Minibinder mutations against a plasmid pRiA4b ORF-3 family protein

The target is a plasmid pRiA4b ORF-3 family protein from Bacteroidota.

Target sequence: MAHKLIIELKHTEPKISRTVLVPEQFTFHELHVVIQLIMNWENAHLYQFNTGAPYASDSIKIIDEEEEDFFDFGSQFEEYDATDTFIADYFNRQKKKINYIYDFGDDWIHEIRLLKKPTEEVLFPQCIKGENAAPVEDCGGIPGFYHLLDILNNQGKSKEKKELIGWLGLSSDKSYEDEFGFDIDVVNQRLLETFDQHQ

Starting binder sequence: MRFSDLSKEELIDFKEKLKGLKDLKKKVLKKSGTKDPEIQHAEFKKKALEVLEKKGVKDRDLARYFIAKFFAQNF

The two are predicted to dock like this:
């Protein structure tokens, strides 16, 4: 059976969300890859899942044993290997939420919720709904994202706006939404190419 | 910059600088007007980065990586 998950980025208005069907046998690392693709991100930063409060609960992440041994400062919380922890072993009637944090500098925190609707088995992940454009990679977190949008929405041709347009690779006649908006067909093509090629 | 990009001396120096952040975390948690871990973490991250920059840590991405890792493991 597939898991039906809604993934919401925190601290945005309007909400930035994606709803996906994920194969039952997926690990949390594979779920991380799904999230990267549906948010149009480059998997260029570290991530973790938190079973409770972000940064203050048990976590599911990539484990580097050599790094962990060298920086052994003690831990109040359990850590689980995302490549070896299945989402089906976490989500159940009592555990319907998990937090996902991507890029510890930009601090993209998401709430992921299991939806109760019956789902058929799927062979690869599918995005079934999305709302609003995600922030572009490395834009500086929530404050940076809204600063970027404010600059783009100002009339005139400031030096800062020209540099931002250049950095984004944005043509002069396109808005942020035109270039970075959610396109369910594009997203699903990326998911297909990524997960079907694994066969 | 990754863990594997640093010399042994650089790792030891960086580890010593990170140890001072444990006391900073206690101070931030005592002074915080909230018990919301997200807000407390944001307050700690901001202060910790400032402290590391004053101690001569120039690579902000590396600093942010280890601040987050230290916080997640020890809090």
């Amino acid at each position: 059976m597939a898991h039906k998950l809604i993934i919401e980025l925190k601290h945005t208005e309007p909400k930035i969300s994606r709803t996906v069907l994920v194969p039952e046998q997926f690990t949390f690392h594979e779920l991380h890859v799904v999230i990267q693709l549906i948010m149009n991100w480059e998997n260029a930063h570290l991530y973790q899942f938190n079973t409770g409060a972000p940064y203050a609960s048990d976590s599911i992440k990539i484990i580097d044993e050599e790094e962990e041994d060298f920086f052994d400062f003690g831990s109040q919380f359990e850590e689980y290997d995302a490549t070896d922890t299945f989402i089906a072993d976490y989500f159940n009637r009592q555990k319907k939420k998990i937090n996902y944090i991507y890029d510890f500098g930009d601090d993209w925190i998401h709430e992921i919720r299991l939806l109760k609707k019956p789902t058929e088995e799927v062979l690869f992940p599918q995005c079934i709904k999305g709302e609003n454009a995600a922030p572009v990679e490395d834009c500086g977190g929530i404050p940076g994202f809204y600063h970027l949008l404010d600059i783009l929405n100002n009339q005139g041709k400031s030096k800062e706006k020209k540099e931002l347009i250049g950095w984004l690779g944005l043509s002069s006649d396109k808005s942020y939404e035109d270039e970075f908006g959610f396109d369910i067909d594009v997203v699903n093509q990326r998911l297909l190419e990524t997960f079907d090629q694994h066969q | 910059m990754r863990f594997s990009d640093l010399s042994k001396e650089e790792l030891i120096d960086f580890k010593e600088k990170l140890k001072g952040l444990k006391d900073l975390k206690k101070k931030v948690l005592k002074k915080s007007g909230t018990k919301d871990p997200e807000i407390q973490h944001a307050e700690f991250k901001k202060k910790a980065l400032e402290v590391l920059e004053k101690k001569g840590v120039k690579d902000r991405d590396l600093a942010r990586y280890f601040i987050a890792k230290f916080f997640a493991q020890n809090f």

All structures and outcomes here are computed predictions, and none has been measured in a lab.

1. Problem: In helix 4 of the starting binder, F66 rests against target F71. What does F to L at position 66 do? Solution: The design is predicted to bind worse, and the model cannot place it on the target with confidence. Leucine is hydrophobic too, but probably cannot replace the broad contact between aromatic rings. The start remains the running best.

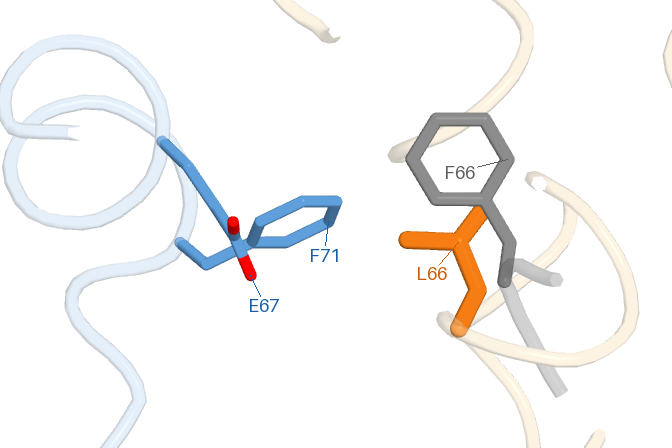
F to L at position 66 is shown with the old side chain in gray, the new one in orange, and target E67 and F71 in blue. Each close-up shows one of several predicted models, with close polar atoms joined by dashes; the description keeps to bonds found in a majority of the models.

2. Problem: Binder E38, in helix 3, forms a salt bridge with target K10, hydrogen bonds to target H11 and touches target I109. How does E to P at position 38 fare? Solution: This mutation is predicted to diminish binding and is dropped. No reliable pose emerges. Proline cannot supply the carboxylate's polar interactions, and it may also disturb the helix.

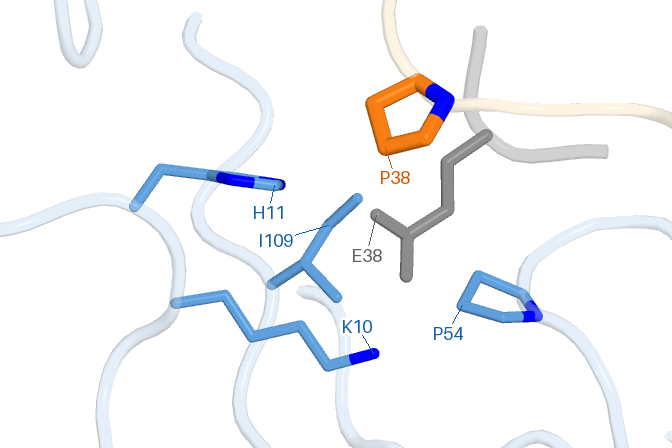
E to P at position 38 is laid onto the earlier pose, beside target K10, H11 and I109.

3. Problem: Binder E38 still faces target K10, H11 and I109. What about E to W at position 38? Solution: The result is a poorer predicted binder than the start, and its placement is uncertain. Tryptophan and proline differ greatly in shape, yet both remove the negative charge, which suggests that pairing with target K10 and H11 matters. E38 stays.

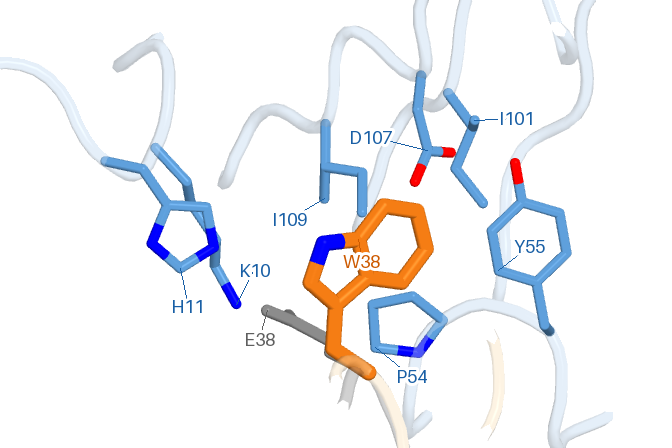
E to W at position 38 is overlaid on the earlier pose, near target K10, H11, Y55 and I109.

4. Problem: Binder H41, also in helix 3, lies against target Y55. What follows from H to N at position 41? Solution: By the model, this design is less likely to bind, so H41 stays. There is no trustworthy pose to inspect, but the smaller asparagine plausibly covers the tyrosine less well than a histidine ring does.

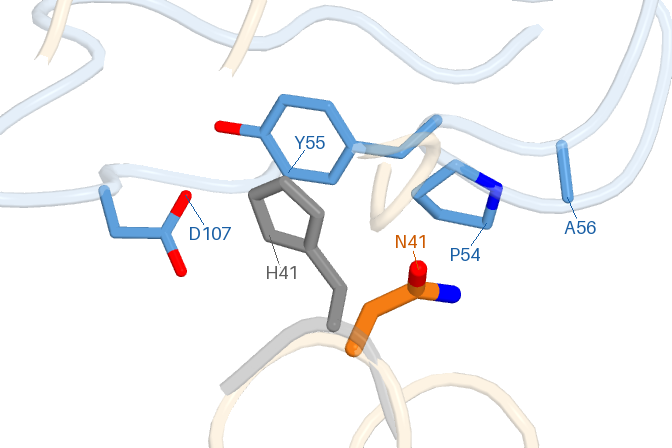
H to N at position 41 is superimposed on the earlier pose, with target P54, Y55, A56 and D107.

5. Problem: Binder R64, in helix 4, contacts target G105. What is the effect of R to G at position 64? Solution: The design is predicted to bind far better and becomes the running best. G64 only grazes target F104, but the binder shifts. Its D61 now meets target H45 and hydrogen bonds to the backbone of target L46, while its L18 leaves target F73. Although glycine usually destabilizes a helix, removing the long side chain probably lets this one settle closer to the target.

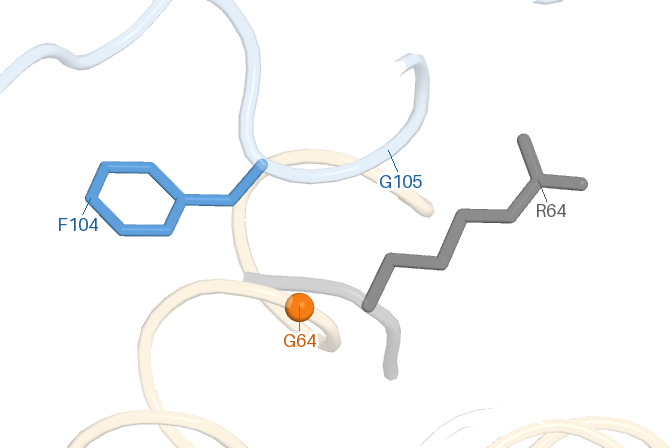
R to G at position 64 is shown beside target F104 and G105.

6. Problem: In helix 4, binder D61 hydrogen bonds to target H45 and the backbone of target L46 and F104, but sits near the like charge of target D103. What does D to H at position 61 do? Solution: Predicted binding is about the same, and D61 stays. H61 touches target H45 and G105 and hydrogen bonds to target D103, while binder R60 gains a salt bridge with target D106. These contacts and the relief of repulsion may offset the lost hydrogen bonds.

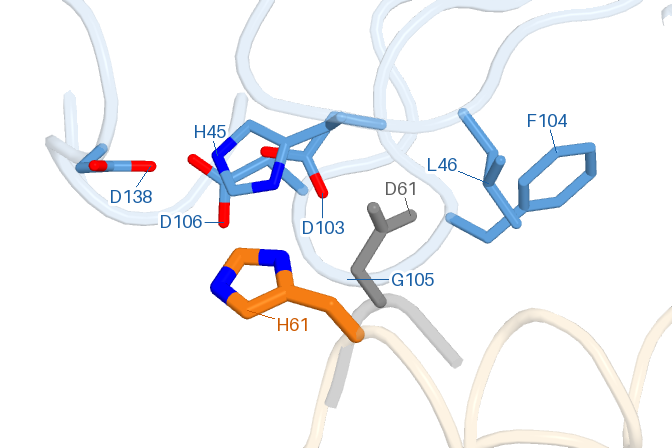
D to H at position 61 appears among target H45, L46, D103, F104, G105 and D106.

7. Problem: Binder K45, in helix 3, hydrogen bonds to the backbone of target F104 and G105 and forms a salt bridge with target D107. How does K to M at position 45 fare? Solution: It makes a poorer predicted binder and is not kept. M45 merely brushes target F104. Methionine has a similar reach but no charged amino group, which this cluster of backbone and acidic oxygens appears to need.

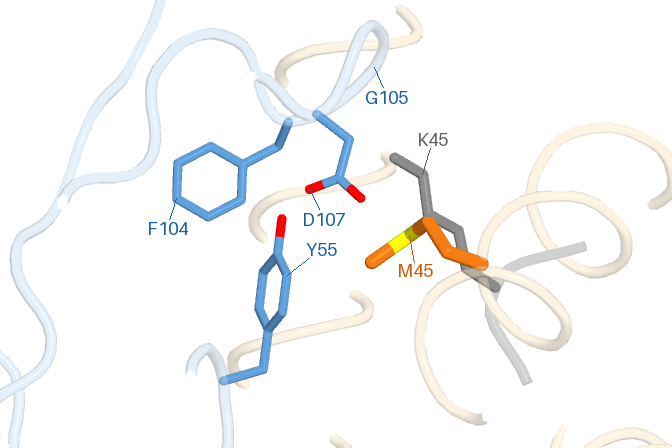
K to M at position 45 is drawn with target Y55, F104, G105 and D107.

8. Problem: Binder K69, in helix 4, forms salt bridges with target E67 and E79, touches target F73 and lies near the positive target K61. What comes of K to Y at position 69? Solution: The design is predicted to bind worse, so K69 stays. Y69 leans on target F71 and hydrogen bonds to its backbone. That apparently does not repay the lost salt bridges, or the contacts binder F66 loses with target E67 and F73.

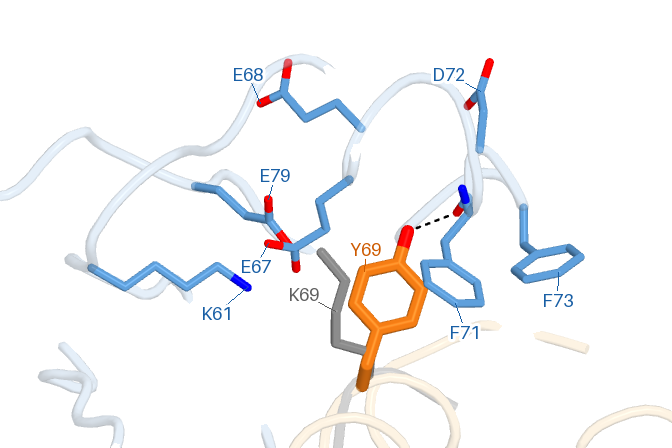
K to Y at position 69 is shown among target K61, E67, F71, F73 and E79.

9. Problem: Binder K45 still links target D107 with the backbone of target F104 and G105. What about K to F at position 45? Solution: By the model, the design is far less likely to bind, and it is set aside. F45 makes only glancing contact with target Y55 and F104, and binder E38 loses its bonds to target K10 and H11. Beyond removing the charge, as methionine does, the rigid ring may dislodge helix 3.

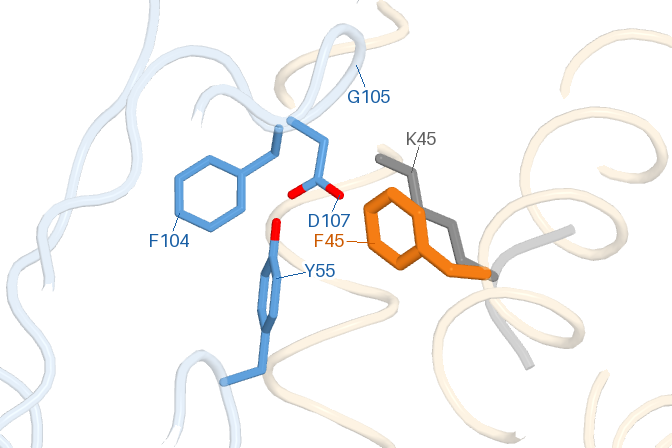
K to F at position 45 appears beside target Y55, F104, G105 and D107.

10. Problem: Binder N74, in the C-terminal loop, touches target Q76. What does N to L at position 74 do? Solution: Predicted binding hardly changes, and the running best stands. L74 touches the same glutamine, so this contact seems indifferent to whether the side chain is polar.

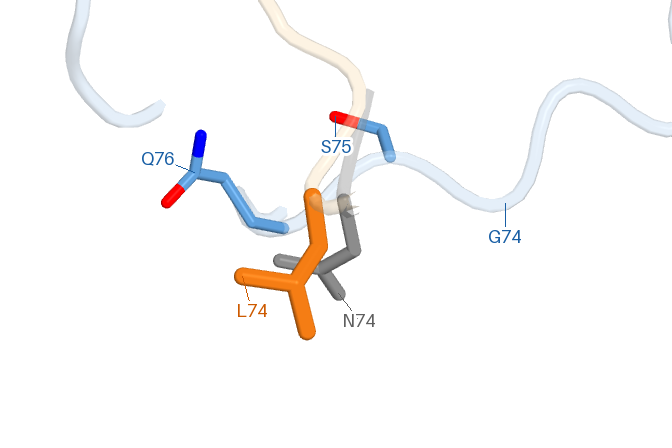
N to L at position 74 is drawn with target G74, S75 and Q76.

11. Problem: In the running best, binder H41 still rests on target Y55. How does H to L at position 41 fare? Solution: The mutation is predicted to diminish binding and is dropped. L41 keeps the tyrosine contact, but among other rearrangements binder K45 loses its hydrogen bond to target G105 and binder A68 leaves target F104. A branched side chain may seat its neighbors less well than a flat ring.

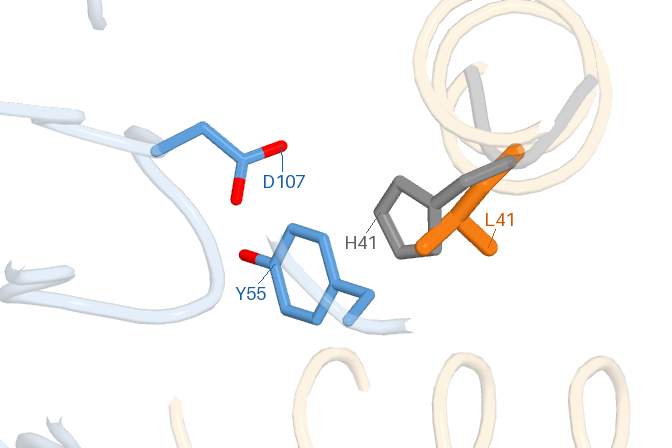
H to L at position 41 is shown next to target Y55 and D107.

12. Problem: With binder H41 against target Y55 as before, what follows from H to F at position 41? Solution: This design is predicted to bind worse, and H41 stays. F41 reaches the tyrosine, but binder F71 loses contact with it, and binder F66 leaves target F73. Taken with asparagine and leucine, this suggests that the site prefers histidine's combination of a compact ring and polarity.

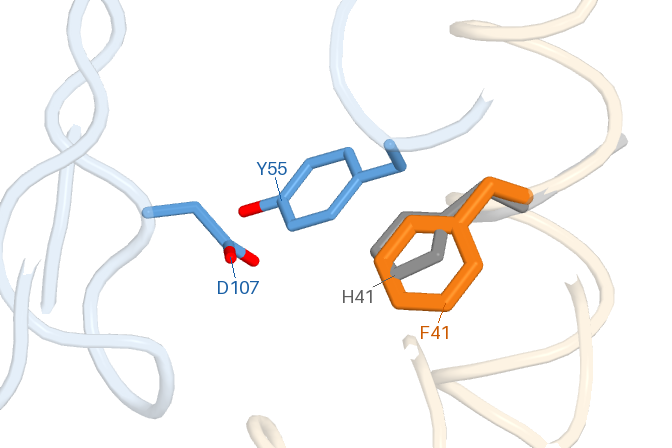
H to F at position 41 appears with target Y55 and D107.

13. Problem: Binder F70, in helix 4, sits against target F73. What is the effect of F to I at position 70? Solution: The mutation is predicted to boost binding, and it joins G64 in the running best. I70 still contacts target F73, and binder P37 gains a contact with target A53. The smaller hydrophobic side chain may fit more comfortably, though the contacts do not clearly explain the gain.

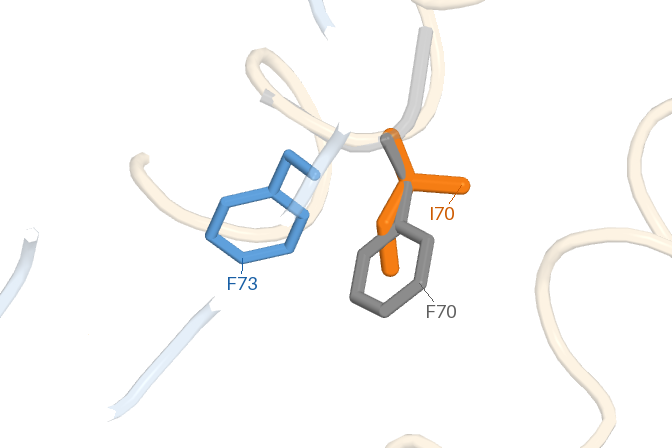
F to I at position 70 is shown beside target F73.

14. Problem: Binder G64, in helix 4, makes only slight contact with target F104. What does G to M at position 64 do? Solution: The result is a far poorer predicted binder, so G64 stays. M64 presses on target F104 and G105, but binder D61 loses its packing against target H45 and L46 and its hydrogen bond to the latter's backbone. Like arginine, methionine probably props the helix away from the target.

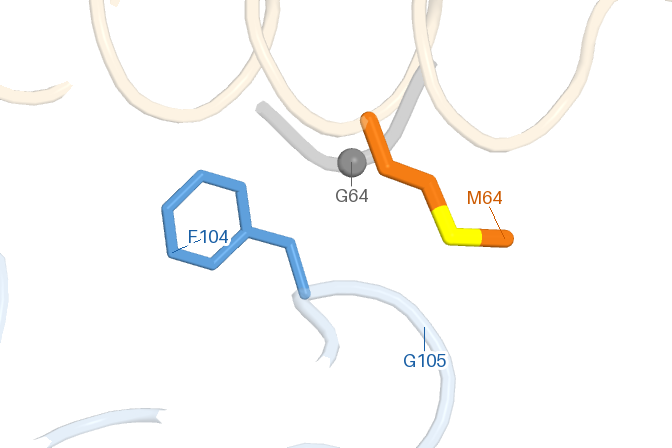
G to M at position 64 is drawn with target F104 and G105.

15. Problem: Binder L11, in helix 1, touches target F70. How does L to K at position 11 fare? Solution: The design is a better predicted binder and becomes the running best. K11 keeps that contact and adds a salt bridge with target E66, while binder S4 and the backbone of binder F3 gain hydrogen bonds to target D64. Lysine likely suits this spot because its carbon chain can lie along the ring while its tip reaches the acid.

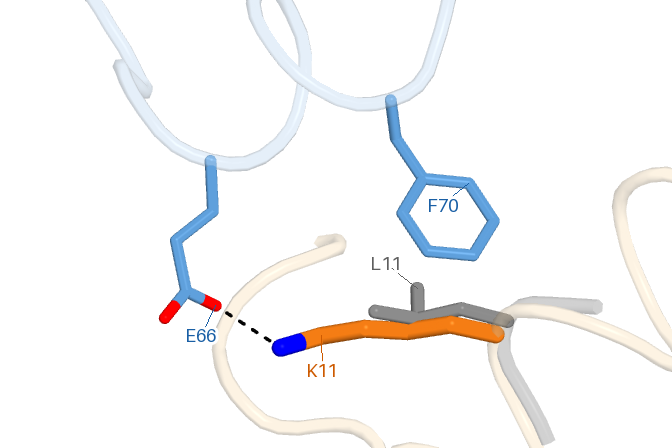
L to K at position 11 appears beside target E66 and F70.

16. Problem: Binder Q73, in the C-terminal loop, rests on target F73. What comes of Q to S at position 73? Solution: The design is predicted to bind about as well, and Q73 stays. S73 keeps the contact, and its backbone hydrogen bonds to target Q76. Neighboring binder residues also gain contacts, so the contacts alone do not explain the unchanged prediction.

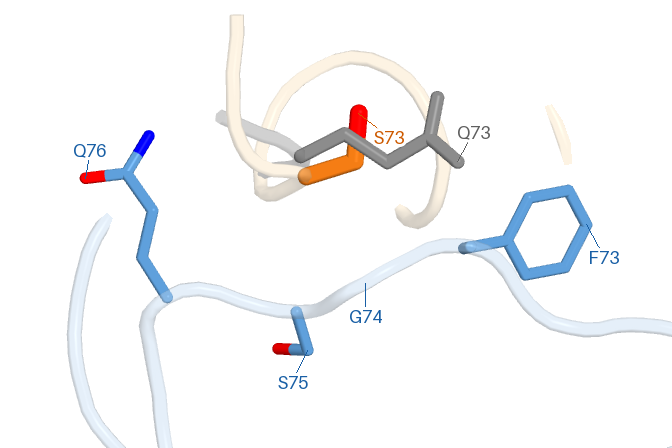
Q to S at position 73 is shown with target F73, G74, S75 and Q76.

17. Problem: Binder S4, in the N-terminal loop, hydrogen bonds to target D64 through both backbone and side chain, and touches target E66. What does S to H at position 4 do? Solution: Predicted binding is essentially unchanged, so S4 stays. H4 preserves those interactions and also leans on target D64, while binder F3 loses its backbone hydrogen bond to that residue. Either side chain seems an adequate donor here.

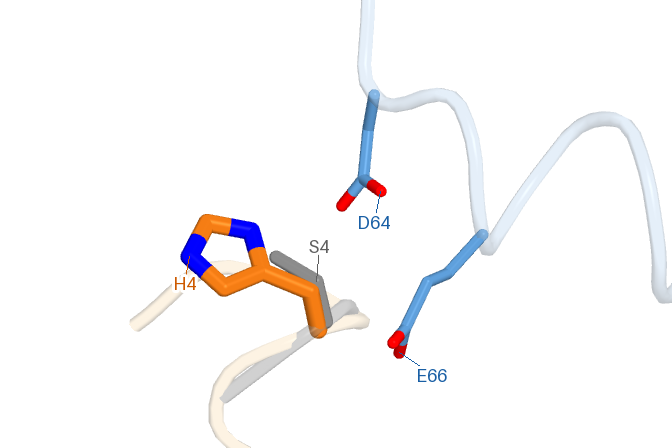
S to H at position 4 is drawn next to target D64 and E66.

The best design overall carries L to K at position 11, R to G at position 64 and F to I at position 70. It is predicted to bind far better than the start, and its modelled interface is confident.

Final binder sequence: MRFSDLSKEEKIDFKEKLKGLKDLKKKVLKKSGTKDPEIQHAEFKKKALEVLEKKGVKDRDLAGYFIAKIFAQNF

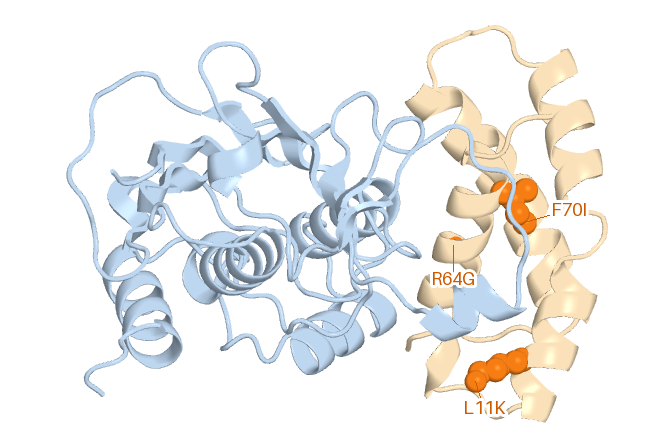
The whole final complex shows the target in pale blue and the binder in pale orange, with side chains that differ from the start as orange spheres.

The predictions favor a binder that covers the target's exposed aromatic rings while pairing with nearby charges. On binder helix 3, that means glutamate at 38 for target K10 and H11, histidine at 41 for target Y55, and lysine at 45 for target D107 and the adjacent backbone. On helix 1, lysine at 11 serves both target E66 and F70.

On binder helix 4, they favor glycine at 64, apparently so that binder D61 can reach target H45 and L46. They also favor phenylalanine at 66 against target F71 and F73, isoleucine at 70 against target F73, and lysine at 69 for target E67 and E79. Binder F3 and Y65 make broad modelled contacts but are untested, while positions 4, 61, 73 and 74 tolerate the one mutation tried at each.

By the model, the changes to avoid are long side chains at binder position 64, uncharged replacements at 38, 45 or 69, leucine at 66, and trading H41 for a residue that is only polar or only hydrophobic.